User: The target is the KOW domain-containing protein from Poribacteria bacterium.

Target sequence: MTEQSRLSIGDEVLIITGADDENTGVLVGSNEDTVNERMLYTVKIENRLWVGPANRVFSTGTTAEDARELLREYEAKQSDELLVQQAQREEEERRLTEAEDVEEAEPTEE

Starting binder: QEYYLFDFDSPASAYVKELERYLEGGMSEGLFLGFLSYLEYVINDPDASEEEKEEARELYERYRRLYRRWRRRRRRRR

Predicted starting complex, target first:
Amino acid sequence: MTEQSRLSIGDEVLIITGADDENTGVLVGSNEDTVNERMLYTVKIENRLWVGPANRVFSTGTTAEDARELLREYEAKQSDELLVQQAQREEEERRLTEAEDVEEAEPTEE
Amino acid sequence: QEYYLFDFDSPASAYVKELERYLEGGMSEGLFLGFLSYLEYVINDPDASEEEKEEARELYERYRRLYRRWRRRRRRRR
């Protein structure tokens, strides 16, 4: 883990909030999102709360340009993993369909 | 996932906005947990007044109960 693993409640942090939008705020919480199996951070920005994925939150020693590159790398890895998972599910379904065809053509009880 | 920004002047005003969102069906687990974390932060903030901390504690317990209710409803859809 990089500088993100060193964040503590109360630290000032950099948040990548959009394609050309970033903010600095105070980290007020971290929570596991069990539905999506990821960590969420809560950041107070003046009189606003931001809640979002941990991969968008960085130490203030990280420049916005570097943070965006890290975010792009993470998102690319995540996209690749989803494509692999989809291909694996499609192959498994194809194999199950083929197994059903073979089993139907060669019933063992009959 | 999503990121949410909502303006507030105080923990009580934020709670009202979150309650309105709940009644409109716009809550997510991240929003619930995020606001609970914010209230916990206020409770533990050495710069917060005792009145602010007491308010945050009360709101924390109310919001925690709302979260448990919301979570049960969401689970029954499974």

Expert: All structures described here, and all gains, losses and ties, are computed estimates rather than measurements.

User: What does L5Y+F6L do to the binder?

Expert: Predicted binding is improved, and this becomes the template, the design that further swaps build on. Both positions lie in the binder's strand. Leu5 rests on target Trp50, while the broader Tyr5 also reaches target Arg48, plausibly because its ring suits both indole and guanidinium. Leu6 keeps Phe6's backbone hydrogen bond and packing with target Leu49. Neither swap can be credited alone.

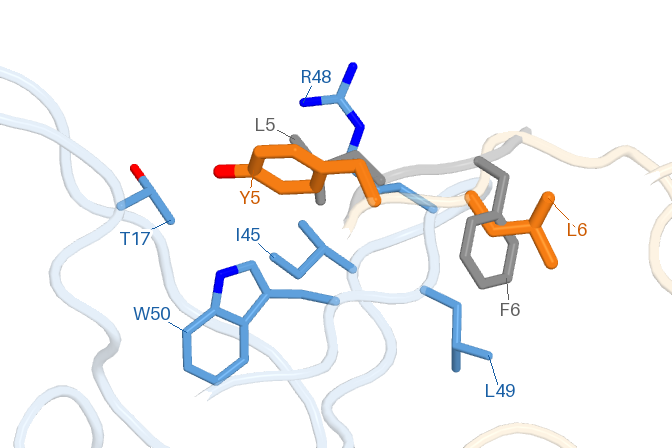
L5Y+F6L near target Arg48, Leu49 and Trp50, with old side chains gray, new ones orange and target residues blue. Dashes in these pictures mark polar contacts in a single prediction; the text goes by what most predictions agree on, which may be fewer bonds.

User: And L23E+E29Q?

Expert: Computed binding goes up, and both swaps join the template. In the second helix, Glu29 sits near the like-charged target Asp33, whereas neutral Gln29 hydrogen-bonds to target Thr34. Relief of that repulsion may help, though the loop swap at 23, with no steady target contact, could also contribute.

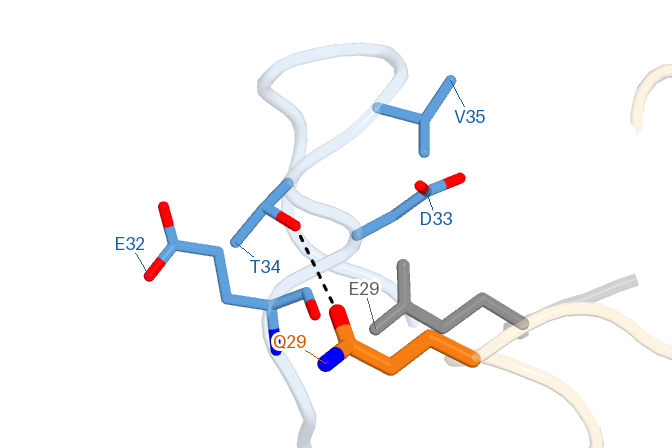
E29Q beside target Asp33 and Thr34.

User: How does F8L+E18I fare?

Expert: It is inferior by the score and is dropped. Just past the strand, Leu8 preserves Phe8's backbone bond to target Asn47 and its packing on target Asn47, Arg48 and Leu49. Position 18, in the first helix, is off the interface. Binder Leu31, Phe35 and Tyr41 lose hydrophobic contacts, perhaps through a shift in the helices.

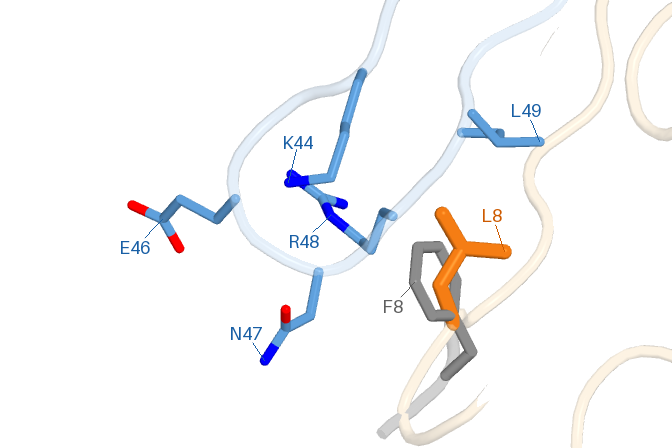
F8L beside target Asn47, Arg48 and Leu49.

User: What about F8L+G25P+R74Y?

Expert: This combination is superior by the score and becomes the template. Leu8 again keeps the old contacts. Pro25 now grazes target Val35, as does position 74 in the third helix before and after its swap. Binder Met27 gains packing on target Leu40, although Asp7 loses its salt bridge to target Arg48. Proline might stiffen the start of the second helix, but the step isolates no cause.

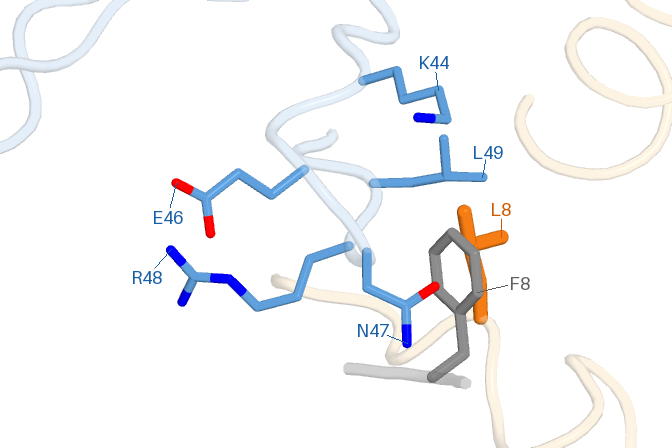
F8L with target Lys44, Asn47 and Leu49.

User: Suppose the swaps are E2G+D9M.

Expert: Predicted binding is reduced, so the template stays. In the opening loop, Glu2 packs on target Pro53 and forms a salt bridge with target Arg56, though it also lies near the negative target Glu75. Gly2 only skims the surface. Loop residue Met9 replaces Asp9's hydrogen bond to target Asn47 with packing. Either loss might matter.

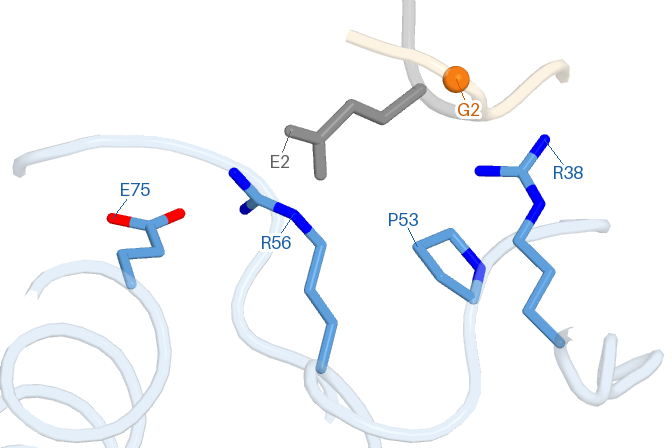
E2G near target Pro53, Arg56 and Glu75.

User: What happens with Y4F+L6F+D7L?

Expert: Computed binding goes down sharply, and the swaps are discarded. Phe4 and Phe6 retain the strand's backbone bonds to target Val51 and Leu49, and Leu7 packs on target Arg48, which Asp7 only brushes. However, binder Glu2 loses its salt bridge and Met27 its packing. Removing a hydroxyl and a negative charge may suit this arginine-bearing surface poorly.

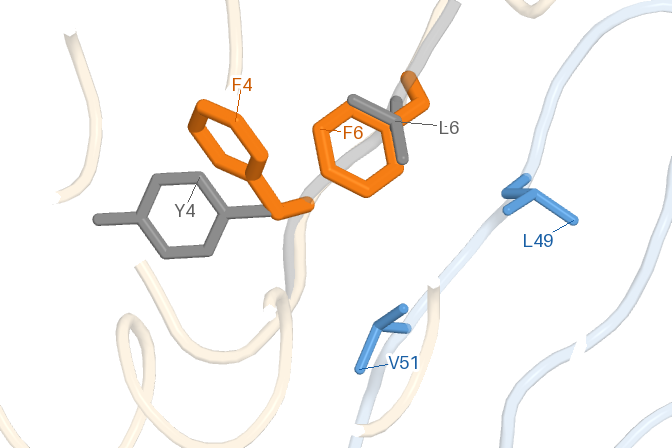
Y4F and L6F opposite target Val51 and Leu49.

User: And D9T+M27Y?

Expert: The pair is inferior by the score and is not kept. Thr9 packs on target Asn47 without Asp9's hydrogen bond. In the second helix, Tyr27 loses Met27's hold on target Leu40, possibly because a rigid ring fits less readily. Binder Leu31 also leaves target Val51.

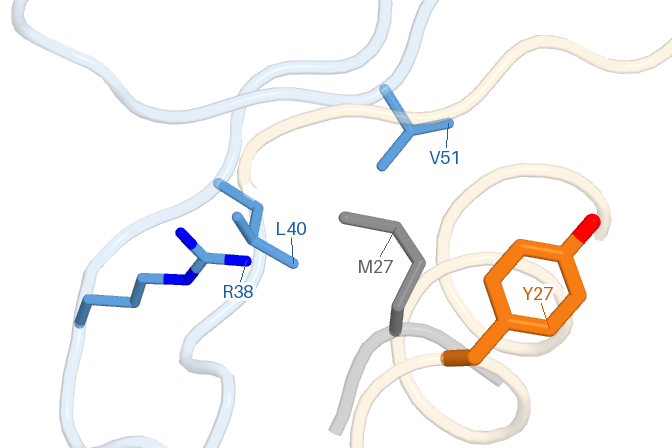
M27Y near target Leu40 and Val51.

User: What comes of E2W+G26W+R78W?

Expert: Predicted binding is greatly reduced, leaving the template in place. Trp2 gives up Glu2's salt bridge and makes only glancing contacts. Trp26 packs on target Val35, where Gly26 lies lightly against the surface, and terminal Trp78 finds no steady partner. Binder Tyr3 and Met27 lose packing, suggesting that the bulk disturbs the fit.

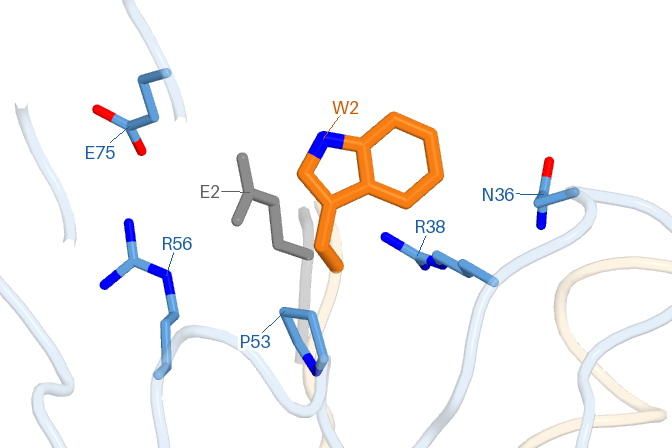
E2W near target Arg38, Pro53 and Arg56.

User: How about L8K+D9N?

Expert: It is far inferior by the score and is set aside. Lys8 loses the backbone bond to target Asn47 and the packing on target Arg48 and Leu49, while Asn9 loses Asp9's hydrogen bond. Adding positive charge and removing negative charge near target Lys44 and Arg48 is probably unfavorable, as is giving up a hydrophobic side chain.

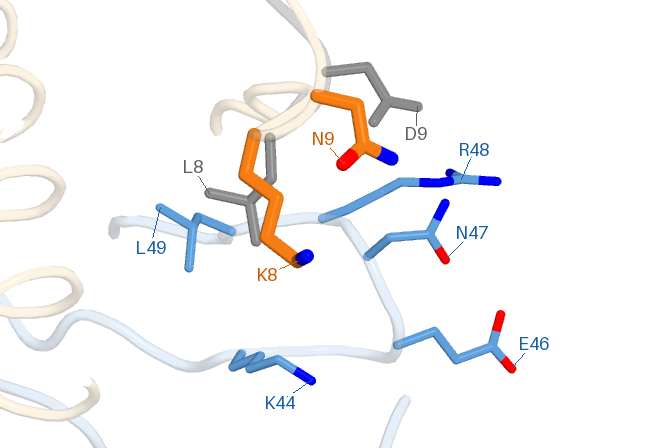
L8K+D9N beside target Lys44, Asn47 and Arg48.

User: What does E2G+L39N+E61R do?

Expert: Computed binding goes up, and all three swaps enter the template. This time Gly2 trades Glu2's contacts for a backbone hydrogen bond to target Arg38. Binder Tyr4 bonds to that arginine too, and Gln29 regains its bond to target Thr34. Positions 39 and 61, in the second and third helices, have no steady target contact. Since E2G also appears in a losing step, its effect may depend on its companions.

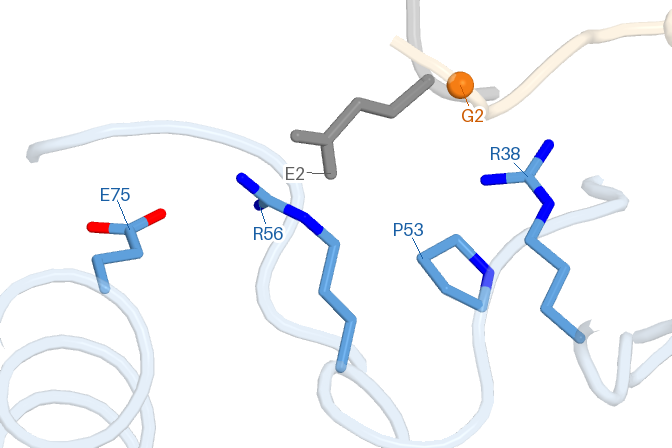
E2G near target Arg38 and Arg56.

User: And D9M+G30A+R76A?

Expert: Predicted binding is essentially unchanged, so the template stands. Asp9 now merely packs on target Asn47, and Met9 does likewise. In the second helix, Ala30 grazes target Leu40 and Val51 as Gly30 does, while position 76 stays off the interface. Binder Tyr4 loses its bond to target Arg38 and Tyr74 gains packing on target Val35, with no clear net effect.

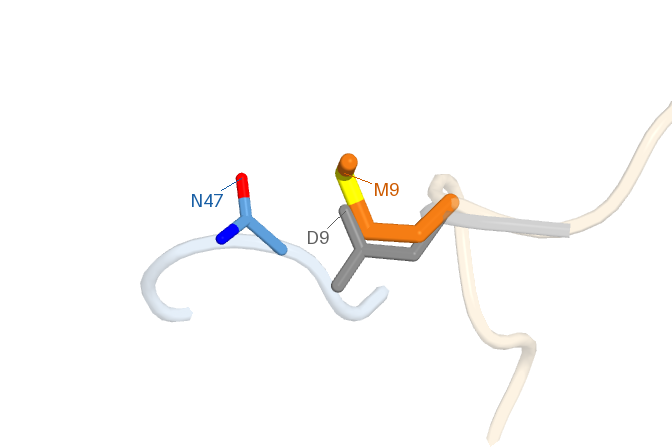
D9M beside target Asn47.

User: What about M27A+S28A?

Expert: The two designs are about level by the score, and the swaps are not adopted. Neither helix position holds the target before or after, since Met27 has already left target Leu40 in this template. Both side chains seem dispensable here.

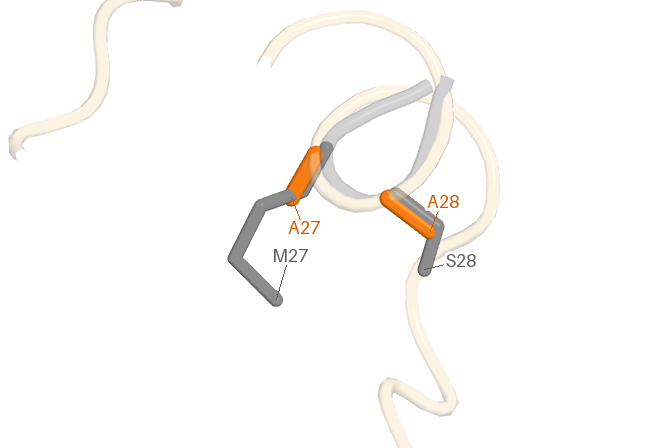
M27A+S28A, with no target residue close enough to draw.

User: How does D9M+M27A+E58R compare?

Expert: Computed binding hardly moves, and the template is retained. Met9 loses the packing on target Asn47, while positions 27 and 58, the latter in the third helix, remain without steady contact. The contact at position 9 appears to matter little now.

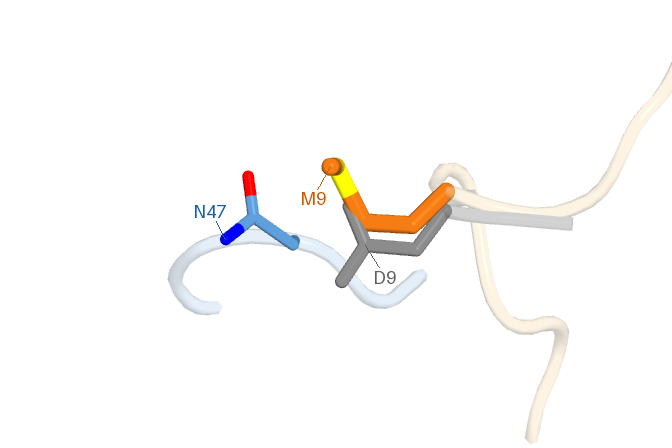
D9M near target Asn47.

User: What follows from E20L+D47K?

Expert: Predicted binding is reduced by a wide margin, so neither swap stays. Both binder loop positions are off the interface, yet Tyr4 loses its bond to target Arg38, and Gln29 its bond to the backbone of target Val35. Direct contacts don't explain the drop; altered folding or overall charge might.

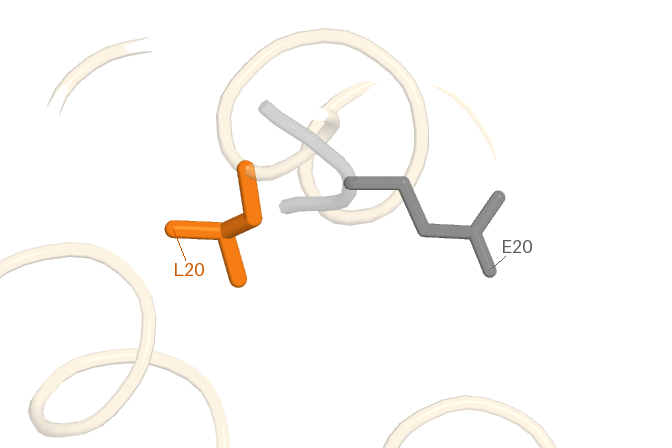
E20L, with no target residue within drawing range.

User: And L19I+Y63F?

Expert: Computed binding goes down, and the pair is rejected. These positions, in the first and third helices, have no steady target contact. Still, binder Gly2 and Tyr4 release target Arg38, and Pro25 leaves target Val35. Even conservative swaps may shift the binder's internal packing.

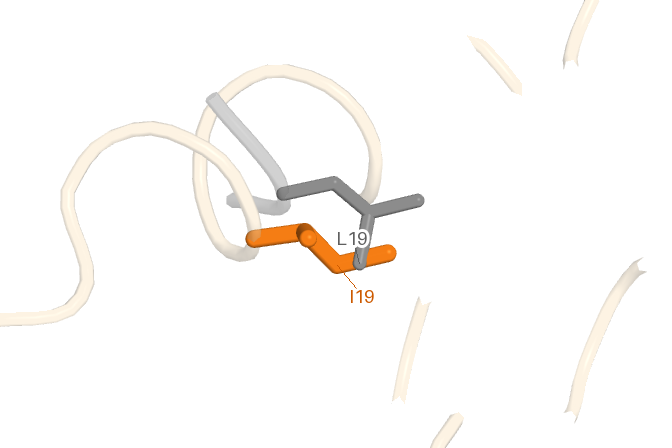
L19I, with no target residue nearby to show.

User: What does Y15I+E54R give?

Expert: A design that is inferior by the score, so the template holds. These swaps also lie in the first and third helices, off the interface. The same contacts with target Arg38 and Val35 disappear, although binder Met27 returns to target Leu40. The effect is presumably indirect.

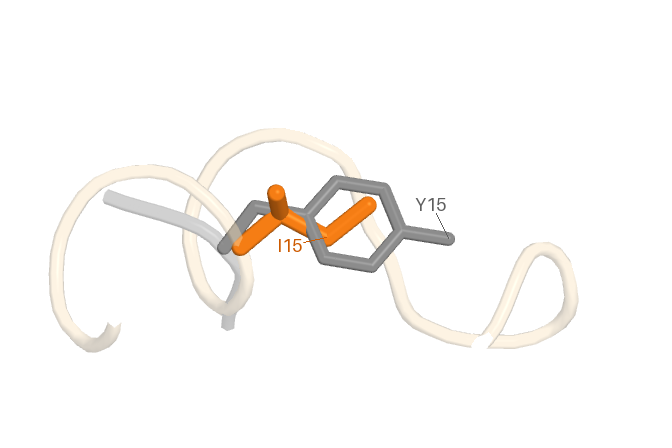
Y15I, with no target residue near enough to appear.

User: Which design is best overall?

Expert: The template carrying E2G+L5Y+F6L+F8L+L23E+G25P+E29Q+L39N+E61R+R74Y. Its predicted binding is greatly improved over the start, and its interface is modelled with confidence.

Final binder: QGYYYLDLDSPASAYVKELERYEEPGMSQGLFLGFLSYNEYVINDPDASEEEKEEARELYRRYRRLYRRWRRRYRRRR

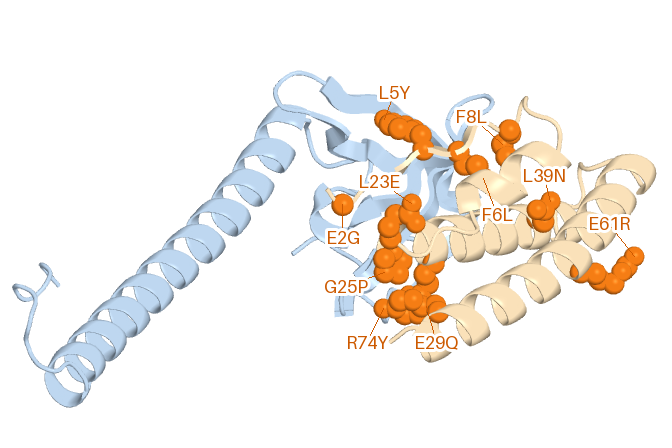
The final complex, with the target pale blue, the binder pale orange and side chains that differ from the start as orange spheres.

User: What does this target want from a binder?

Expert: The predictions favor an extended segment whose backbone at positions 4, 6 and 8 pairs with target Val51, Leu49 and Asn47. Aromatic Tyr3 and Tyr5 cover target Trp50 and the neighboring Arg56 and Arg48, while Leu6 and Leu8 supply hydrophobic packing on target Leu49. Gly2's backbone and Tyr4 hydrogen-bond to target Arg38.

Along the second helix, they favor Pro25 against target Val35, neutral polar Gln29 by target Thr34, and Leu33 and a small hydrogen-bonding Ser37 at target Asn31. Aromatic Tyr38 and Tyr41, never swapped, cover target Ile9, Val28, Lys44 and Leu49. Positions 9, 27 and 28 tolerate some change in the final template.

With the caveat that swaps come in groups, the predictions disfavor negative charge at 29, lysine at 8, tryptophans at 2 and 26, and a greasier strand lacking Tyr4 and Asp7. They also argue against assuming that positions off the interface are free to change.